The binder covers a mostly helical surface of an unannotated protein from Actinomycetota, where acidic side chains lie beside nonpolar ones. It is an antibody Fv, with its heavy chain (HC) and light chain (LC) each numbered sequentially. All structures and binding changes here come from computation, not the lab.

Target: MDCADCQEQVHEYLQREVNEDLAAAITAHIANCDHCEDLYATEDQLNKVIRESCETQTPEQVIEKIRQHIAELG

Starting binder: VH: EVQLVESGGGLVQPGGSLRLSCATSGFTDDGYSESWVRQAPGKGLVWIGEVRLISGTINYTPSLKDQFTISRDNAKNTLYLQMNSLRAEDTAVYYCTRTIVEITGGRLYKSAYWGQGTLVTVSS VL: DIQMTQSPSSLSASVGDRVTITCRASQDVGINLNWYQQKPGKAPKLLIYYASSLQSGVPSRFSGSGSGTDFTFTISSLQPEDIATYYCQQGHSPPRTFGQGTKLEIK

Predicted structure:
């Protein structure tokens, strides 16, 4: 798996379960690529904020929390 | 049971050499990296270098690269630190550490395991 | 090399206090920042990874935030067992440099 393949998978993998072989390939790649690790870590944190906000807040509150989180990522 | 065990520390005279070992056992994953970190008495942590476990890539703190060499024997699950031309400032506890990165249930996790450390004393 | 600067170098606080430690990177490290606790005579223990993710088994009174160059570590209600030195470390690029440490004492 190269960087382009790994970057294309980030949203699908972090939002849905994929098979174990694909998960292992992604894990192996981010263990050797700082850029892809940063990408997956950033997307994972953003997904967590979105999920927690959607469970308890209005769309306006969710948008504001996302904006704040993105600003913190800077 | 997961273990990292450092060995090879001791007293050495200035200009001498030592090779430290870090034997790892009980890990069921491929891991992310294994690293050497040192801590002089009463001082902070200093990163020495790493092996990226899948690719075998080795990275060093640049100022230490001429003095230290990292290698790994994958058949023995043992990480090594060869230290040469030792000076009093190299006196420290030397730790090995293993980092694991996993994707499980659509979430990204990181964990770190540390050995107990081995003391290297460089004195005349 | 990315330099990591912690503030303060030491502090003393009472049980129950909120404690805040900051870490500044000389270059943008994204969210790849770790926080470690080290008790005297022991190896460091990872508390927080990716700036704000709590390691398994770490009490919820510990938290982290920040991105880029400015990061914060917080203990919401200090406990006696939290006496330690705390270190940040960037994992963004080698060398994976540590901050100089913050020694926390309980008054």
């Amino acid at each position: 798996m190269d960087c382009a393949d790994c970057q294309e998978q980030v949203h699908e993998y972090l939002q849905r379960e994929v098979n174990e072989d694909l998960a292992a390939a992604i894990t192996a790649h981010i263990a050797n690529c700082d850029h892809c690790e940063d990408l997956y870590a950033t997307e994972d944190q953003l997904n967590k904020v979105i999920r927690e906000s959607c469970e308890t807040q209005t769309p306006e509150q969710v948008i504001e929390k996302i904006r704040q989180h993105i600003a913190e990522l800077g | 049971e997961v273990q990292l065990v450092e060995s090879g520390g001791g007293l050495v005279q200035p200009g001498g050499s030592l090779r430290l070992s870090c034997a790892t056992s009980g890990f069921t994953d491929d891991g992310y990296s294994e690293s050497w970190v040192r801590q002089a008495p009463g001082k902070g942590l200093v990163w020495i270098g790493e092996v990226r476990l899948i690719s075998g890539t080795i990275n060093y703190t640049p100022s230490l690269k001429d003095q230290f060499t990292i290698s790994r024997d994958n058949a023995k699950n043992t990480l090594y630190l060869q230290m040469n031309s030792l000076r009093a400032e190299d006196t420290a506890v030397y730790y090995c550490t293993r980092t694991i990165v996993e994707i499980t249930g659509g979430r990204l996790y990181k964990s770190a395991y540390w050995g107990q450390g081995t003391l290297v004393t460089v004195s005349s | 090399d990315i330099q990591m600067t912690q503030s303060p170098s030491s502090l003393s606080a009472s049980v129950g206090d909120r404690v805040t430690i900051t870490c500044r990177a000389s270059q943008d490290v994204g969210i790849n920042l770790n926080w470690y606790q080290q008790k005297p005579g022991k190896a460091p223990k990872l508390l927080i990874y990716y700036a704000s993710s709590l390691q398994s088994g770490v009490p919820s009174r510990f938290s982290g935030s920040g991105s880029g160059t400015d990061f914060t570590f917080t203990i919401s209600s200090l406990q006696p067992e939290d006496i330690a030195t705390y270190y940040c470390q960037q994992g963004h690029s080698p060398p994976r440099t540590f901050g100089q440490g913050t020694k926390l004492e309980i008054k």

Each step is compared with the reference, the best design so far. Binder residues are marked HC or LC; unmarked residues are the target's.

HC Glu102 grazes Thr27, while LC Tyr50 hydrogen-bonds to Glu37 and rests against it and Ala41. Does HC E102D + LC Y50A strengthen, weaken or preserve binding? It weakens it greatly, by this estimate, and no reliable pose emerges. Removing the tyrosine ring is a plausible cause, but the edits are not separated.

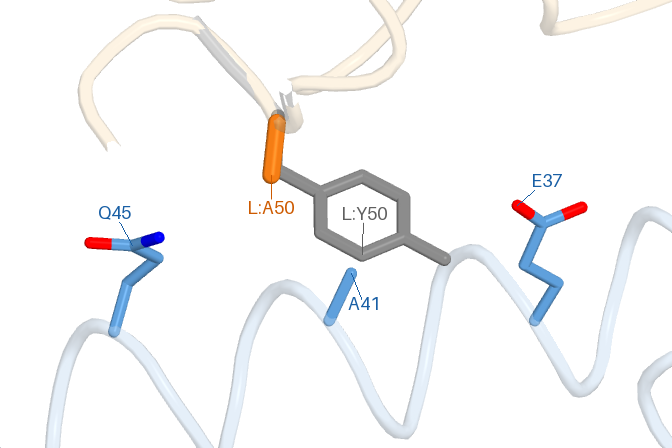
LC Y50A overlaid on the earlier pose near Glu37, Ala41 and Gln45, with the old side chain gray, the new orange and the target's residues blue. In every panel, a dashed line is a polar contact in that particular model; some don't hold up in repeat predictions, and the text doesn't count them.

HC Asp29, in CDR-H1, has no lasting contact with the target. Is HC D29S a gain, a loss or neutral? Neutral, in the prediction. Serine makes no lasting contact either, so the position seems to lie outside the interface.

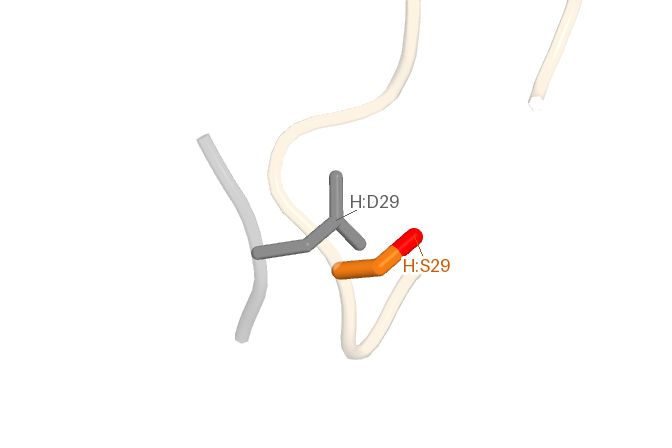
HC D29S, with no target residue near enough to draw.

Does LC Y50L, replacing the CDR-L2 tyrosine that meets Glu37 and Ala41, weaken or strengthen the grip? It weakens the predicted grip. Leucine keeps Ala41 but loses Glu37, and HC Tyr32 leaves Ala31. Nonpolar bulk apparently cannot replace a ring whose hydroxyl can bond to an acid.

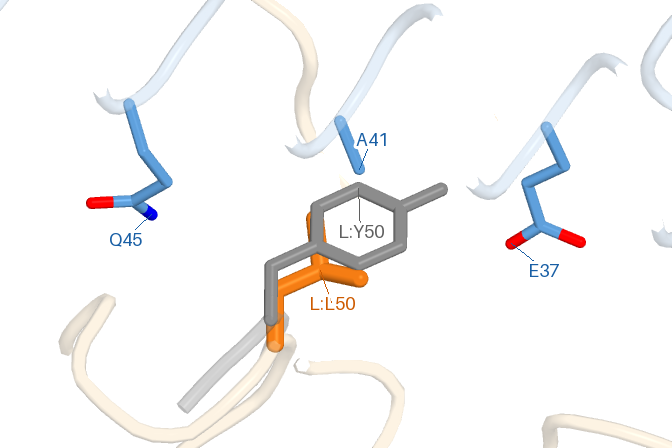
LC Y50L beside Glu37, Ala41 and Gln45.

LC Asn32, in CDR-L1, hydrogen-bonds to Asp38. Does LC N32M leave binding unchanged? Yes, about unchanged, as modelled. Methionine lies against Glu37 and Asp38, perhaps offsetting both the lost bond and another that disappears between LC His92 and Asp38.

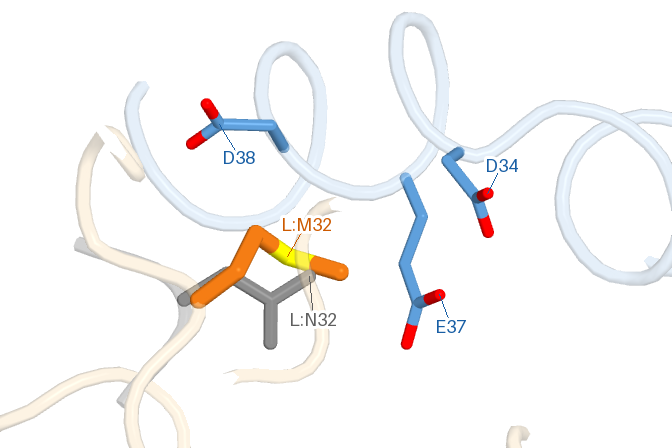
LC N32M beside Asp34, Glu37 and Asp38.

HC Val101 touches Ile30, and LC Tyr50 still meets Glu37 and Ala41. If HC V101F + LC Y50L were the only difference, would binding remain the same? No, it is expected to decrease. Phenylalanine reaches Ile30 and Glu37, while leucine holds only Ala41. LC Y50L alone is already a loss, and the added ring does not rescue it.

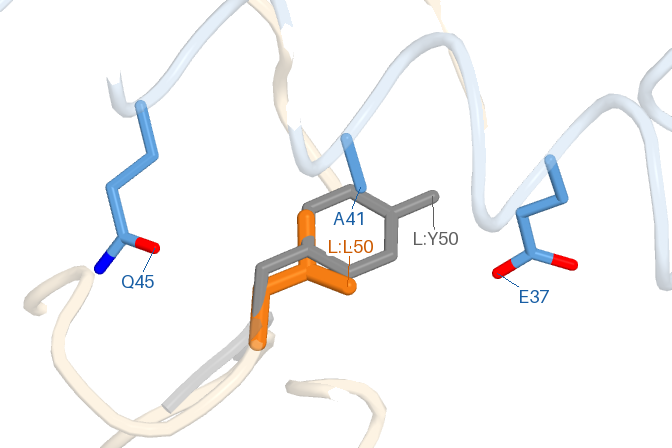
LC Y50L with Glu37, Ala41 and Gln45.

HC Ile54 sits against Ala28, and LC Arg96 forms a salt bridge with Asp34. Could HC I54L + LC R96H cost the binder some grip? Yes, the predicted grip loosens sharply, leaving no dependable pose. Histidine is shorter than arginine and mostly uncharged, so a broken salt bridge is the likelier cause, though both edits remain suspects.

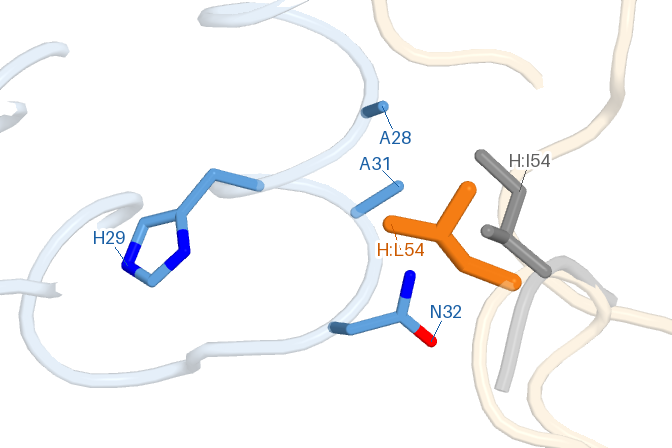
HC I54L overlaid on the earlier pose near Ala28, Ala31 and Asn32.

HC Arg107 pairs with Asp44 and leans on it and Lys48, while LC His92 hydrogen-bonds to Asp38. Does HC R107K + LC H92E strengthen, weaken or preserve binding? It weakens it greatly, by this estimate, and the binder cannot be placed with confidence. Glutamate may repel Asp38, or lysine may suit Asp44 less well than arginine's broad tip.

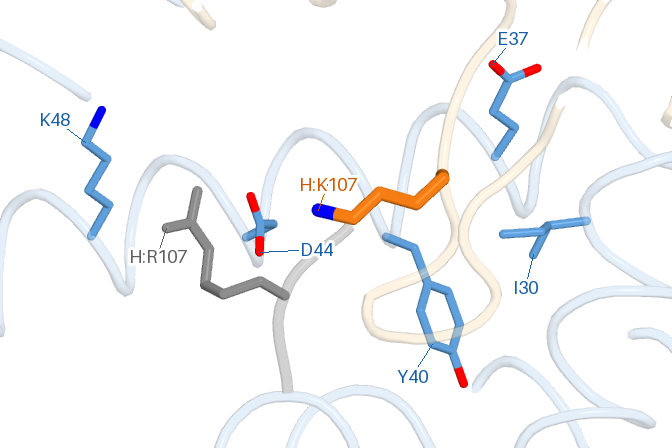
HC R107K overlaid on the earlier pose near Tyr40, Asp44 and Lys48.

HC Tyr32, in CDR-H1, touches Ala31 and Glu37 and hydrogen-bonds to the latter. Is HC Y32K a gain, a loss or neutral? A predicted gain, and it becomes the reference. Lysine keeps Ala31 and forms a salt bridge with Glu37, so positive charge probably suits this acidic patch better than a hydroxyl. HC Val101 also gains Ala31, while HC Ser55 nestles less closely against Asn32.

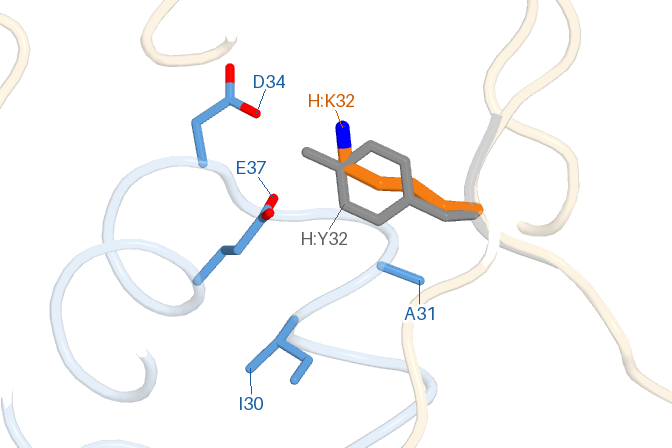
HC Y32K among Ile30, Ala31, Asp34 and Glu37.

HC Ile103, in CDR-H3, lies against Tyr13, Ile26 and Thr27. Does HC I103M weaken or strengthen the grip? Neither, as computed. Methionine keeps Tyr13 and Ile26, trades Thr27 for Ile30 and Tyr40, and bonds to Tyr13 through its backbone. Gains and losses elsewhere may cancel, and this largely nonpolar patch seems content with either side chain.

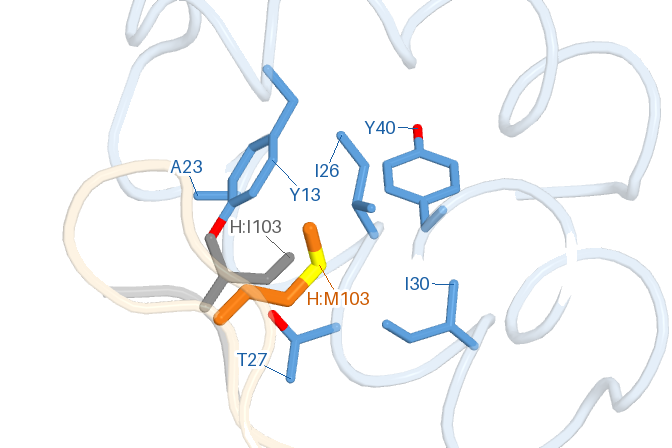
HC I103M among Tyr13, Ile26, Thr27, Ile30 and Tyr40.

Does HC I54L alone, at the CDR-H2 contact with Ala28, leave binding unchanged? Yes, essentially, in the model. Leucine makes the same contact. This points to LC R96H as the trouble in the earlier pair, although the reference has changed since.

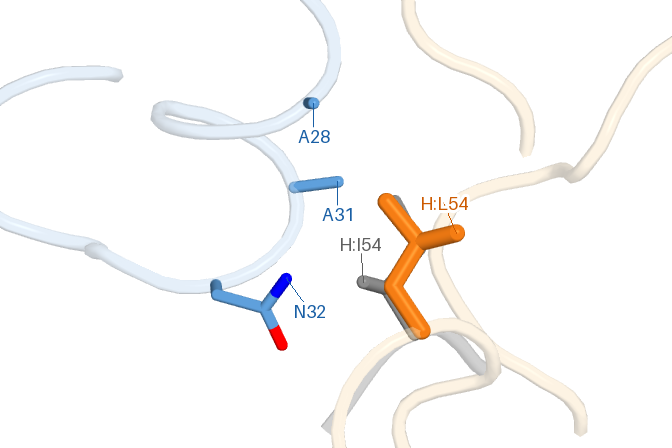
HC I54L beside Ala28, Ala31 and Asn32.

Neither HC Tyr109 nor LC Gly30 has a steady hold on the target. With HC Y109R + LC G30S, would binding remain the same? No, it is predicted to increase, and both edits join the reference. Serine touches Asp38 and hydrogen-bonds to Thr42, while arginine finds no steady partner. HC Lys32 gains a salt bridge to Asp34, HC Arg52 bonds to the Asn32 backbone, LC Asn32 bonds to Glu37, and HC Arg107 moves away from the like-charged Arg51. Serine offers the direct explanation, but arginine's charge could also help near an acidic surface, so credit cannot be assigned.

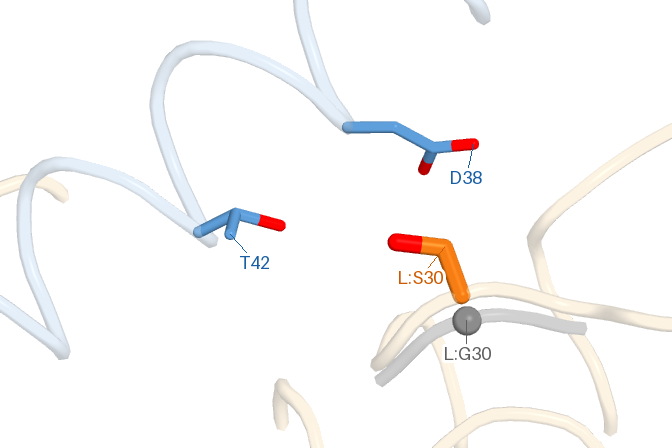
LC G30S beside Asp38 and Thr42.

HC Leu108 rests on Tyr40, Ala41 and Asp44, with backbone hydrogen bonds to Tyr13 and Asp44. Could HC L108I cost some grip? Yes, the modelled grip loosens. Isoleucine keeps the packing and adds Ile30, but both bonds vanish, as does that of HC Arg52 to the Asn32 backbone. Branching next to the main chain may push the loop out of bonding position.

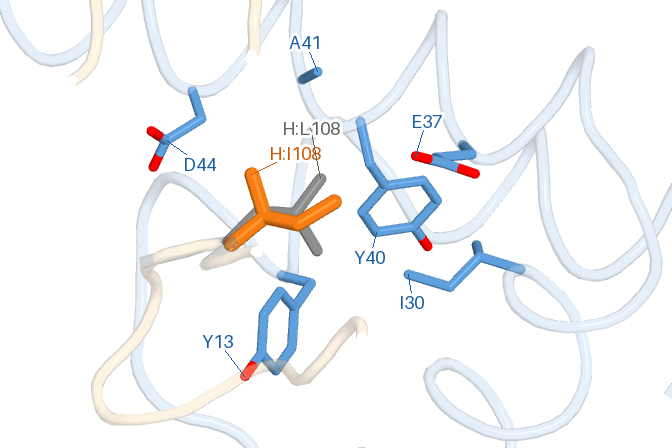
HC L108I among Tyr13, Ile30, Tyr40, Ala41 and Asp44.

HC Arg52 pairs with Asp34 and bonds to the Asn32 backbone, while HC Ser55 bonds to Asn32 through both side chain and backbone. Does HC R52W + HC S55A strengthen, weaken or preserve binding? It weakens it greatly, by this estimate. Tryptophan merely leans on Asn32, and alanine keeps only its backbone bond. Stripping this polar network from CDR-H2 probably explains the drop, though each edit's share is unknown.

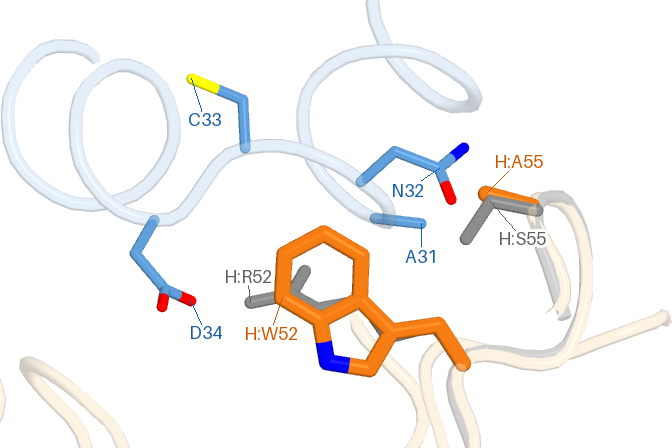
HC R52W + HC S55A beside Ala31, Asn32, Cys33 and Asp34.

LC His92, in CDR-L3, hydrogen-bonds to Asp38. Is LC H92N a gain, a loss or neutral? Neutral, as predicted. Asparagine only brushes Asp34, but LC Ser30 picks up a bond to Asp38, perhaps compensating. The histidine's bond thus looks dispensable in this reference.

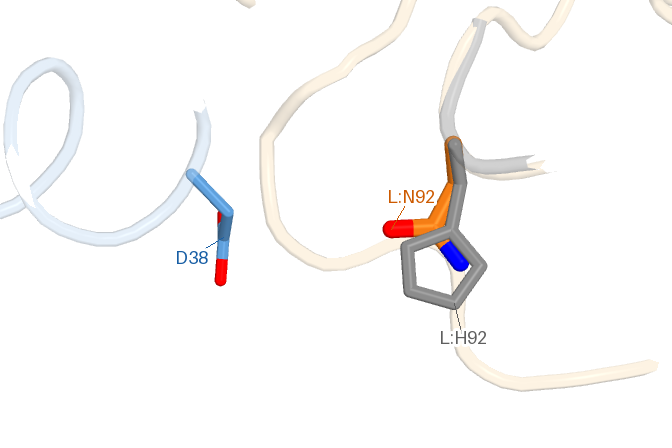
LC H92N near Asp38.

Does HC V101L, at the CDR-H3 contact with Ile30, weaken or strengthen the grip? It weakens the computed grip. Leucine meets Asp38 instead, HC Lys32 loses its salt bridge to Asp34, and LC Ser67 loses its bonds to the Glu72 and Leu73 backbone. The interface seems to shift, but size alone is a poor explanation, since the larger phenylalanine kept Ile30 earlier.

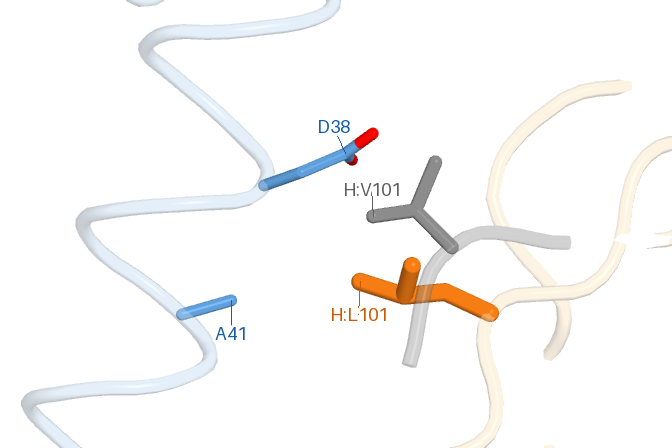
HC V101L near Asp38 and Ala41, with the old binder overlaid on the new pose.

HC Lys32 touches Ala31 and forms salt bridges with Asp34 and Glu37. Does HC K32W leave binding unchanged? No, predicted binding goes down. Tryptophan covers Ile30, Ala31 and Glu37 but pairs with neither acid, and HC Arg52 loses its hold on Asn32. As with tyrosine, a ring appears less useful here than a positive charge.

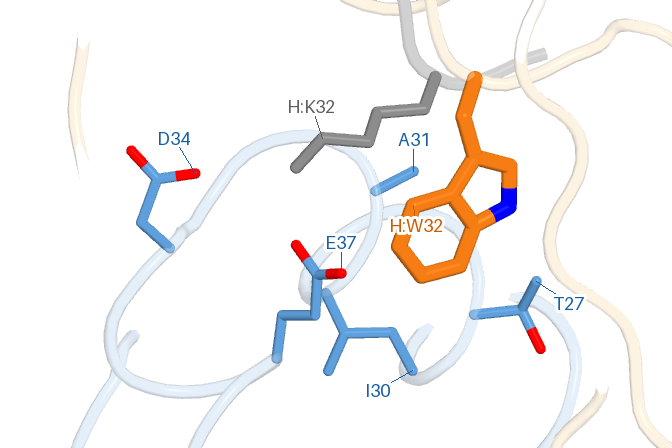
HC K32W among Ile30, Ala31, Asp34 and Glu37.

LC Asn32 hydrogen-bonds to Glu37 and Asp38, and LC Pro94 skims Asp34. With LC N32Y + LC P94R, would binding remain the same? No, it is expected to fall steeply, and no trustworthy pose results. A rigid ring may crowd a spot that accepted flexible methionine, or removing proline may reshape CDR-L3. With no contacts to inspect, both are guesses.

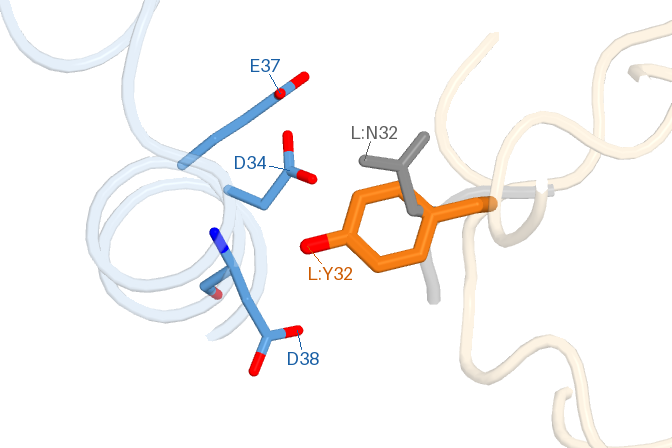
LC N32Y near Asp34, Glu37 and Asp38.

Could HC S55I, replacing the serine that bonds twice to Asn32, cost some grip? Yes, the predicted grip loosens greatly. The binder adopts a different pose, with isoleucine against Ala31 and both bonds gone. A small polar side chain probably helps seat this loop, which also fits the earlier pair containing HC S55A.

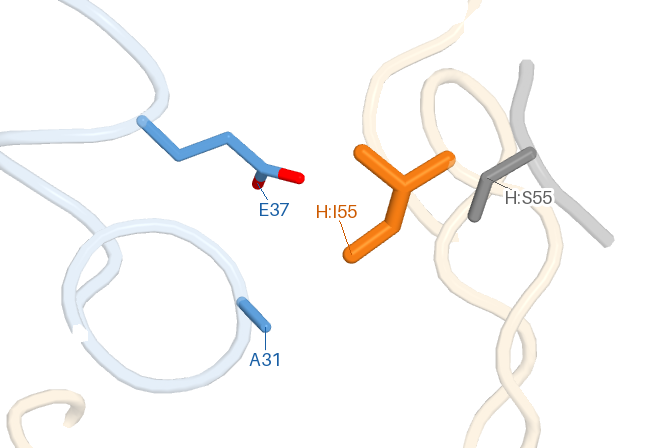
HC S55I near Ala31 and Glu37, with the old binder overlaid on the new pose.

The best design carries HC Y32K + HC Y109R + LC G30S. It is predicted to bind far better than the start, with moderate confidence in the modelled interface.

Final binder: VH: EVQLVESGGGLVQPGGSLRLSCATSGFTDDGKSESWVRQAPGKGLVWIGEVRLISGTINYTPSLKDQFTISRDNAKNTLYLQMNSLRAEDTAVYYCTRTIVEITGGRLRKSAYWGQGTLVTVSS VL: DIQMTQSPSSLSASVGDRVTITCRASQDVSINLNWYQQKPGKAPKLLIYYASSLQSGVPSRFSGSGSGTDFTFTISSLQPEDIATYYCQQGHSPPRTFGQGTKLEIK

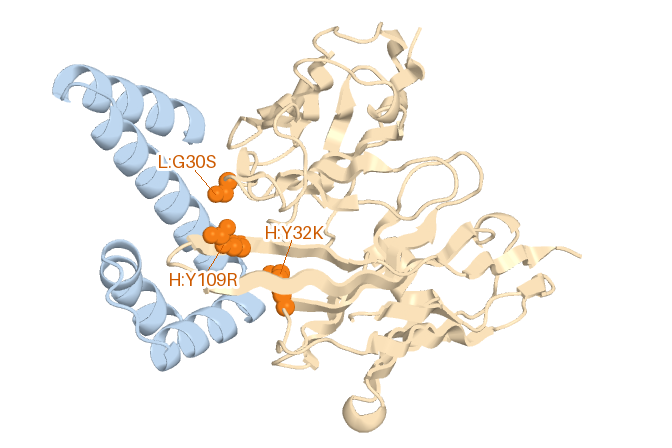
The final complex, with the target pale blue, the binder pale orange and the changed side chains as orange spheres.

The predictions favor positive charge facing the target's acids: HC Lys32 at Asp34 and Glu37, supported by HC Arg52 and LC Arg96 at Asp34, HC Lys110 at Glu37 and HC Arg107 at Asp44. Of these, only the first is tested alone. They also favor hydrogen bonding from HC Ser55 to Asn32, from LC Tyr50 to Glu37 and possibly from LC Ser30 to Thr42. Nonpolar contacts need the appropriate shape, with valine at HC 101 against Ile30 and leucine at HC 108 against Tyr40 and Ala41, while HC 54 and HC 103 tolerate similar nonpolar residues. They argue against aromatic rings at HC 32, against nonpolar replacements for HC Ser55 or LC Tyr50, and against trading the backbone bonds of CDR-H3 for extra packing.